# Shaping a minibinder against a sugar N-acetyltransferase

The target is UDP-4-amino-4,6-dideoxy-N-acetyl-beta-L-altrosamine N-acetyltransferase from Pseudomonadota.

Target sequence: MDSSQAMRLAIRKMTANDLNVVRAWRNHPEIRRYMYTQHEISIEEHRAWFERASQDSKKHLLVFEVGEKPQGFVNITELSSSAVADWGFYIAPDAVKGTGRQLGKAALDYAFNHLNLHKVCGQALAFNERSIQFHHGLGFQQEGVLRDQHYDGENYHAVICFGLLSDEWQSGNRNQ

Starting binder sequence: MSYKELEKIRLRNLLKEAGDPELKEKFEYLEENFDSMSDEEIERYFRFFRDRLAKNGIPTFDEKFIF

Every structure and binding outcome described here is a computational prediction, not a measurement.

## The binder's tail

What happens when the binder takes Lys64 to Asn and Phe65 to Asp together? In the starting design, Lys64 forms a salt bridge with target Asp86, and Phe65 rests against target Met35, Gly88, Phe89 and Tyr90.

The pair is a predicted gain and becomes the running best. Asn64 hydrogen-bonds to target Lys59 and Thr77 and has a backbone hydrogen bond with Asn75. Asp65 forms a salt bridge with target Arg26, while binder Glu63 switches from that arginine to target Arg52. This polar network may explain the gain, but neither mutation can be credited alone.

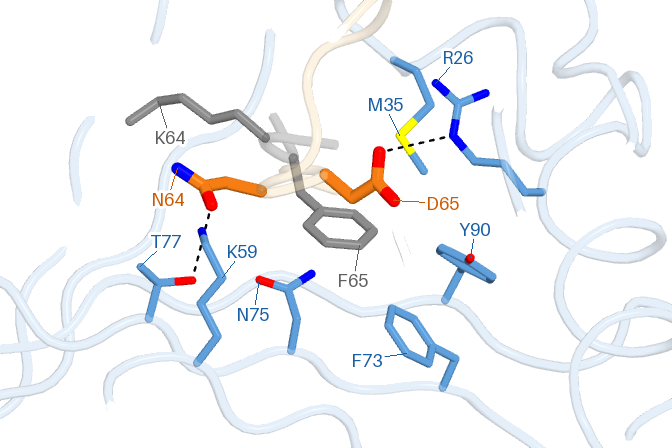
Lys64 to Asn and Phe65 to Asp, with old side chains gray, new ones orange, and target residues including Arg26, Lys59 and Thr77 blue. Each close-up shows one of several predicted models, with close polar atoms joined by dashes; the text follows the consensus of the predictions, so the two can differ.

## Where the third helix meets the target

How does Ala54 to Trp fare in the binder's third helix? The alanine sits against target Glu44 and Glu45.

It brings a large predicted loss. Trp54 reaches target Glu45, Ala48 and Trp49, but binder Asp62 loses its contacts with target Tyr36 and Thr37, and binder Glu63 loses its salt bridge. The bulky ring probably displaces the tail.

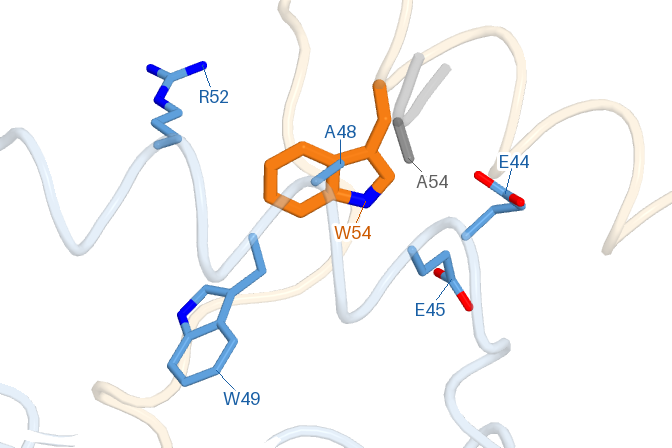
Ala54 to Trp, with target Glu44, Glu45, Ala48 and Trp49.

What about Ala54 to Lys, beside the same two target glutamates?

This is also expected to hurt badly, and the binder cannot be placed reliably on the target. Opposite charges might seem a natural match, but both variants at this position suggest that there is room for only a small side chain.

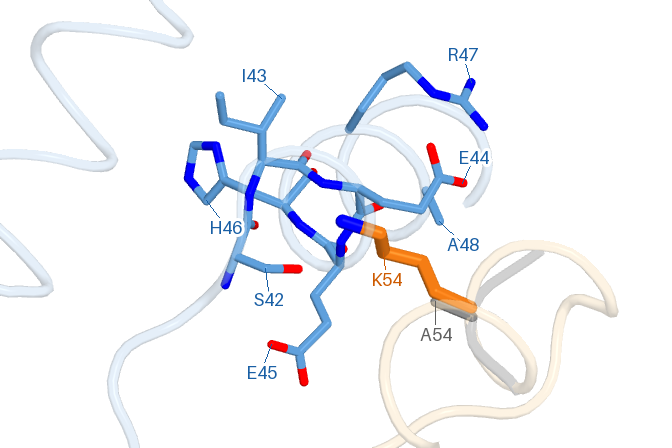
Ala54 to Lys, laid onto the earlier design's pose near target Glu44 and Glu45.

## Along the tail

What does reversing a charge with Glu63 to Lys do? The binder's glutamate lies against target Trp49 and pairs with Arg52.

The predicted loss is large. Lys63 still touches Trp49 and gains a backbone hydrogen bond with target Asn75, but the salt bridge is gone. A positive charge near Arg52 is likely unfavorable as well.

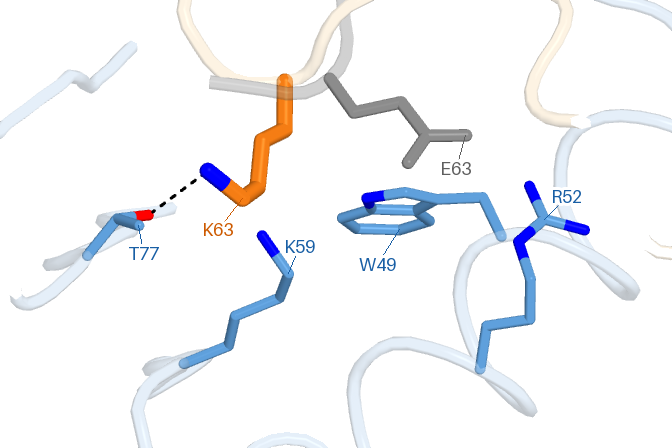
Glu63 to Lys, with target Trp49, Arg52 and Lys59.

How does the binder respond to Lys55 to Met combined with Glu63 to Pro? Lys55, in the third helix, touches target Glu44, while Glu63 contacts target Trp49 and Arg52.

Together they are expected to hurt. Met55 keeps the Glu44 contact, and Pro63 stays on Trp49 with a backbone hydrogen bond to target Asn75. The missing salt bridge is a plausible cause, although the two mutations cannot be separated.

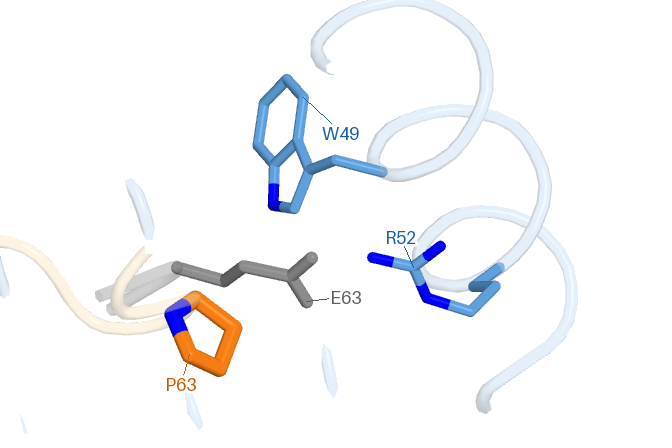
Glu63 to Pro, with target Trp49 and Arg52.

What follows from Phe67 to Gln at the binder's tip? The phenylalanine nestles against target Ile31, Tyr34 and Phe89, with a backbone hydrogen bond to Ser131.

Predicted binding is about the same, and the running best keeps Phe67. Gln67 retains the Ser131 bond and lies against target Met35, Phe89 and Tyr90. The backbone bond and shifted packing may make up for the missing ring.

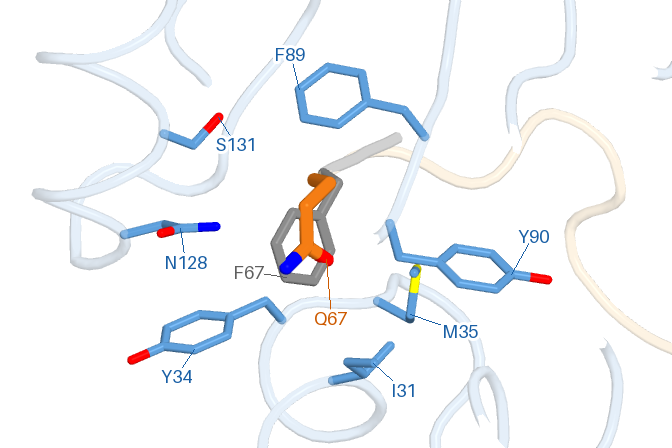
Phe67 to Gln, with target Tyr34, Met35, Phe89 and Ser131.

## The turn after the third helix

Does Ile58 to Gly make a difference? This binder loop residue only grazes target Arg52.

The variant is a predicted loss. Gly58 grazes Arg52 too, so the contacts do not explain the result. Glycine may loosen the loop leading into the tail.

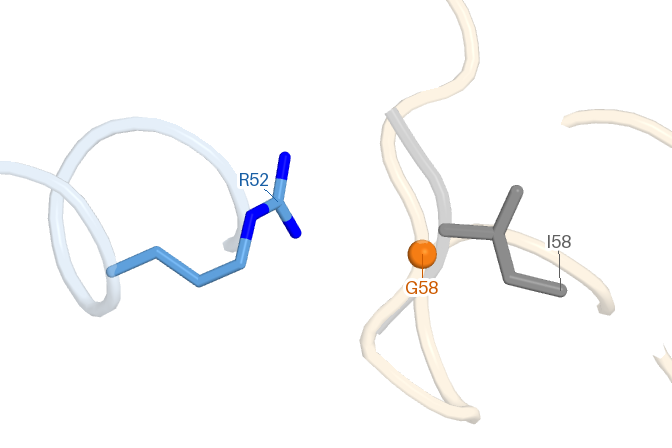
Ile58 to Gly, with target Arg52.

And what of Gly57 to Trp, next door in the binder? The glycine likewise has only a faint contact with target Arg52.

Here the predicted loss is large, and no dependable bound arrangement emerges. Glycine allows backbone angles that other residues resist, so tryptophan may distort the turn or simply crowd it.

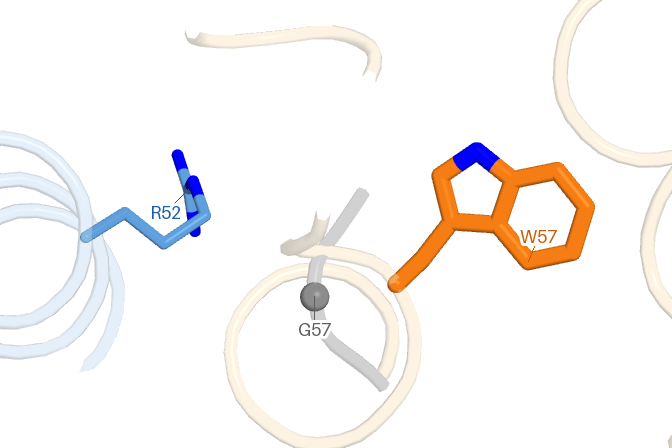
Gly57 to Trp, laid onto the earlier design's pose beside target Arg52.

## The first helix

What is the effect of Glu7 to Asn in the binder's first helix? The glutamate just brushes target His39.

The mutation is expected to hurt considerably. Asn7 has no consistent target contact, and farther away, binder Asp62 and Ile66 lose target Tyr36 while binder Glu63 loses its salt bridge. So faint an original contact hardly explains this, and Glu7 may instead support the binder's fold or charge balance.

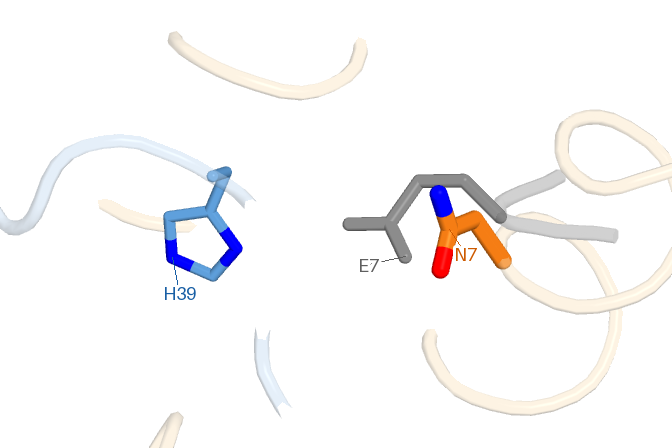
Glu7 to Asn, with target His39.

## Around target Trp49 and Arg52

How does the uncharged replacement Glu63 to Met compare? The binder's glutamate provides both packing against target Trp49 and a salt bridge to Arg52.

A loss is predicted. Met63 keeps the packing but cannot form the bridge, and binder Asp62 slips off target Tyr36. A side chain of similar length apparently does only part of the job.

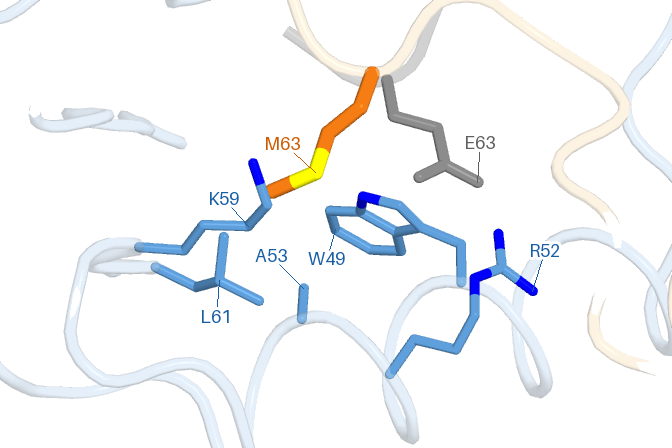
Glu63 to Met, with target Trp49, Arg52 and Leu61.

What happens with Pro59 to Asn in the binder's loop? In the running best, the proline makes only glancing contact with target Arg52.

This variant is expected to hurt. Asn59 hydrogen-bonds to Arg52, but the salt bridge from binder Glu63 disappears. The new bond may compete for the same arginine, and the loop may miss proline's stiffness.

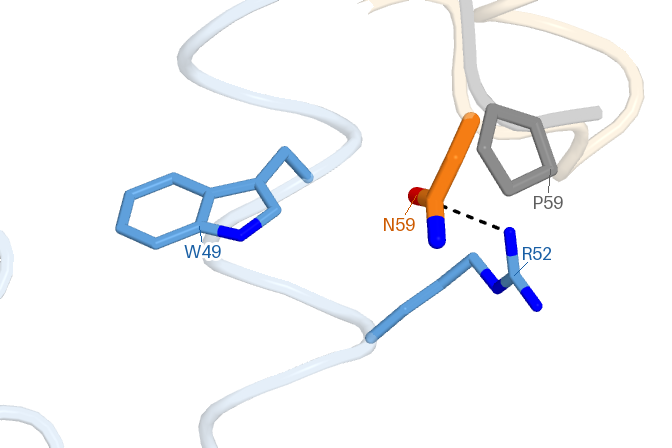
Pro59 to Asn, with target Trp49 and Arg52.

Where does Glu63 to Leu lead? It puts a branched hydrophobic group at the binder position that contacts target Trp49 and Arg52.

The result is a large predicted loss. Leu63 touches target Trp49, Lys59 and Asn75 but makes no salt bridge. Binder Asp62 also loses target Tyr36, and binder Phe67 loses its bond to target Ser131. Every replacement tried for Glu63 gives up the bridge and fares worse, which suggests that its negative charge matters.

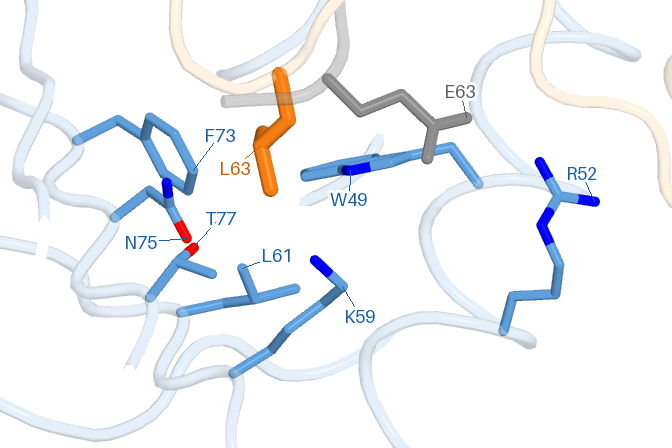
Glu63 to Leu, with target Trp49, Arg52, Lys59 and Asn75.

## Beside target Tyr36

What does Ile66 to Phe do in the binder's tail? The isoleucine rests against target Tyr36, Gln123 and Ala124.

It is expected to help, and the running best now carries Phe66 along with Asn64 and Asp65. The ring contacts target Tyr36, Asp86 and Gln123, while binder Glu63 adds a backbone hydrogen bond with target Asn75. A broad aromatic face probably fits beside Tyr36 better than a branched chain.

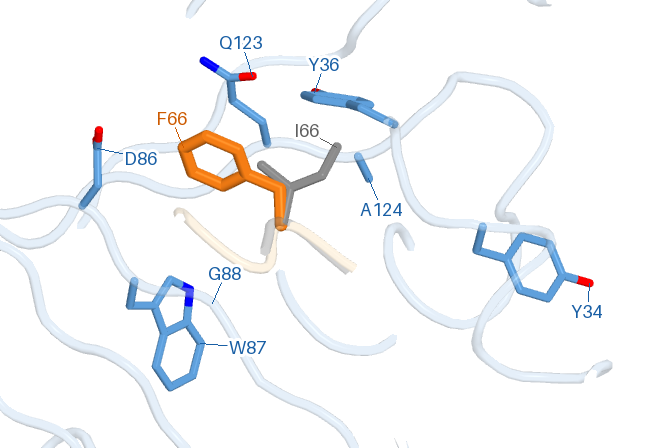
Ile66 to Phe, with target Tyr36, Asp86 and Gln123.

How do Glu7 to Asn and Phe66 to Tyr fare together? Binder Glu7 skims target His39, and Phe66 lies against target Tyr36, Asp86 and Gln123.

They produce a large predicted loss, leaving the binder's placement uncertain. Glu7 to Asn was already very unfavorable alone in the previous running best, so this variant says little about tyrosine at position 66.

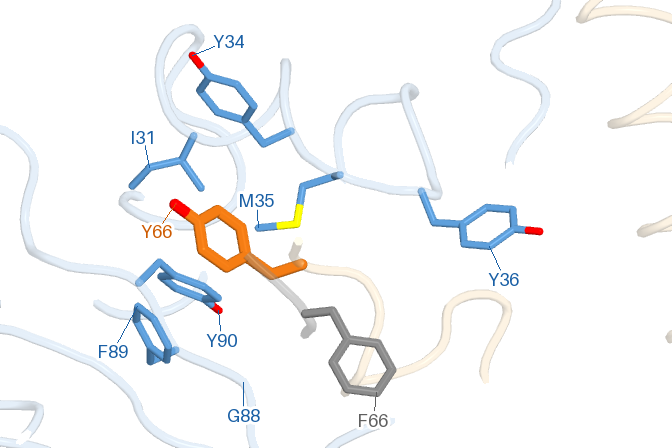
Phe66 to Tyr, with target Tyr34, Met35 and Tyr36.

## Beside target His39 and Glu45

What comes of Arg50 to Tyr in the binder's third helix? The arginine hydrogen-bonds to target His39 and lies against both His39 and Glu45.

This is expected to hurt greatly. Tyr50 touches both residues but loses the hydrogen bond, and new bonds from binder Tyr3 and Arg47 to the target's backbone do not compensate. Arginine probably suits this spot through both its hydrogen bond and its positive charge near Glu45.

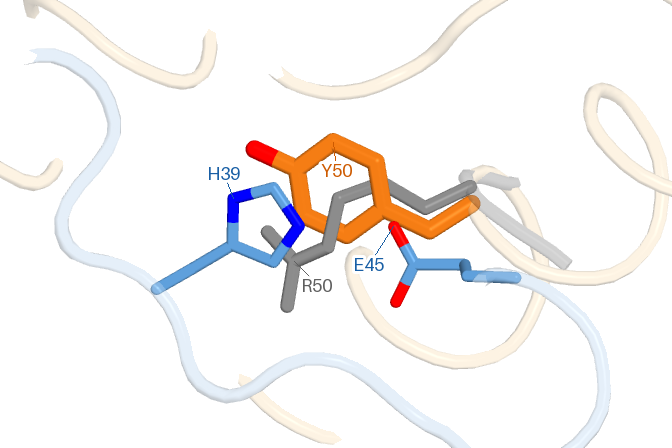
Arg50 to Tyr, with target His39 and Glu45.

## The whole interface

The best design overall carries Lys64 to Asn, Phe65 to Asp and Ile66 to Phe. It is a large predicted gain over the start, with a confidently modelled interface.

Final binder sequence: MSYKELEKIRLRNLLKEAGDPELKEKFEYLEENFDSMSDEEIERYFRFFRDRLAKNGIPTFDENDFF

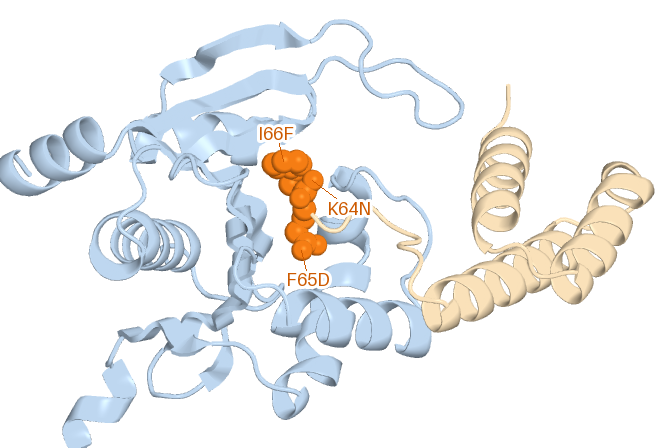
The final complex, with the target pale blue, the binder pale orange, and side chains that differ from the start as orange spheres.

The predictions favor a binder tail that combines aromatic packing with well-placed polar groups. Phe61, never varied here, lies against target Thr37, Ile41, Glu45 and Trp49. Position 63 favors glutamate, paired with target Arg52. Asn64 and Asp65 are favored as a pair, though their contacts shift: in the final model, Asp65 hydrogen-bonds to target Asn75 and the Phe89 backbone. Position 66 prefers phenylalanine to isoleucine beside target Tyr36, while position 67 accepts phenylalanine or glutamine, both keeping the backbone bond to target Ser131.

On the binder's third helix, the predictions favor Arg50 against target His39 and a small Ala54 against target Glu44 and Glu45. They argue against bulk at positions 54 and 57, against neutral or positive side chains at 63, and against treating Glu7, Ile58 or Pro59 as free to change merely because they make little contact with the target.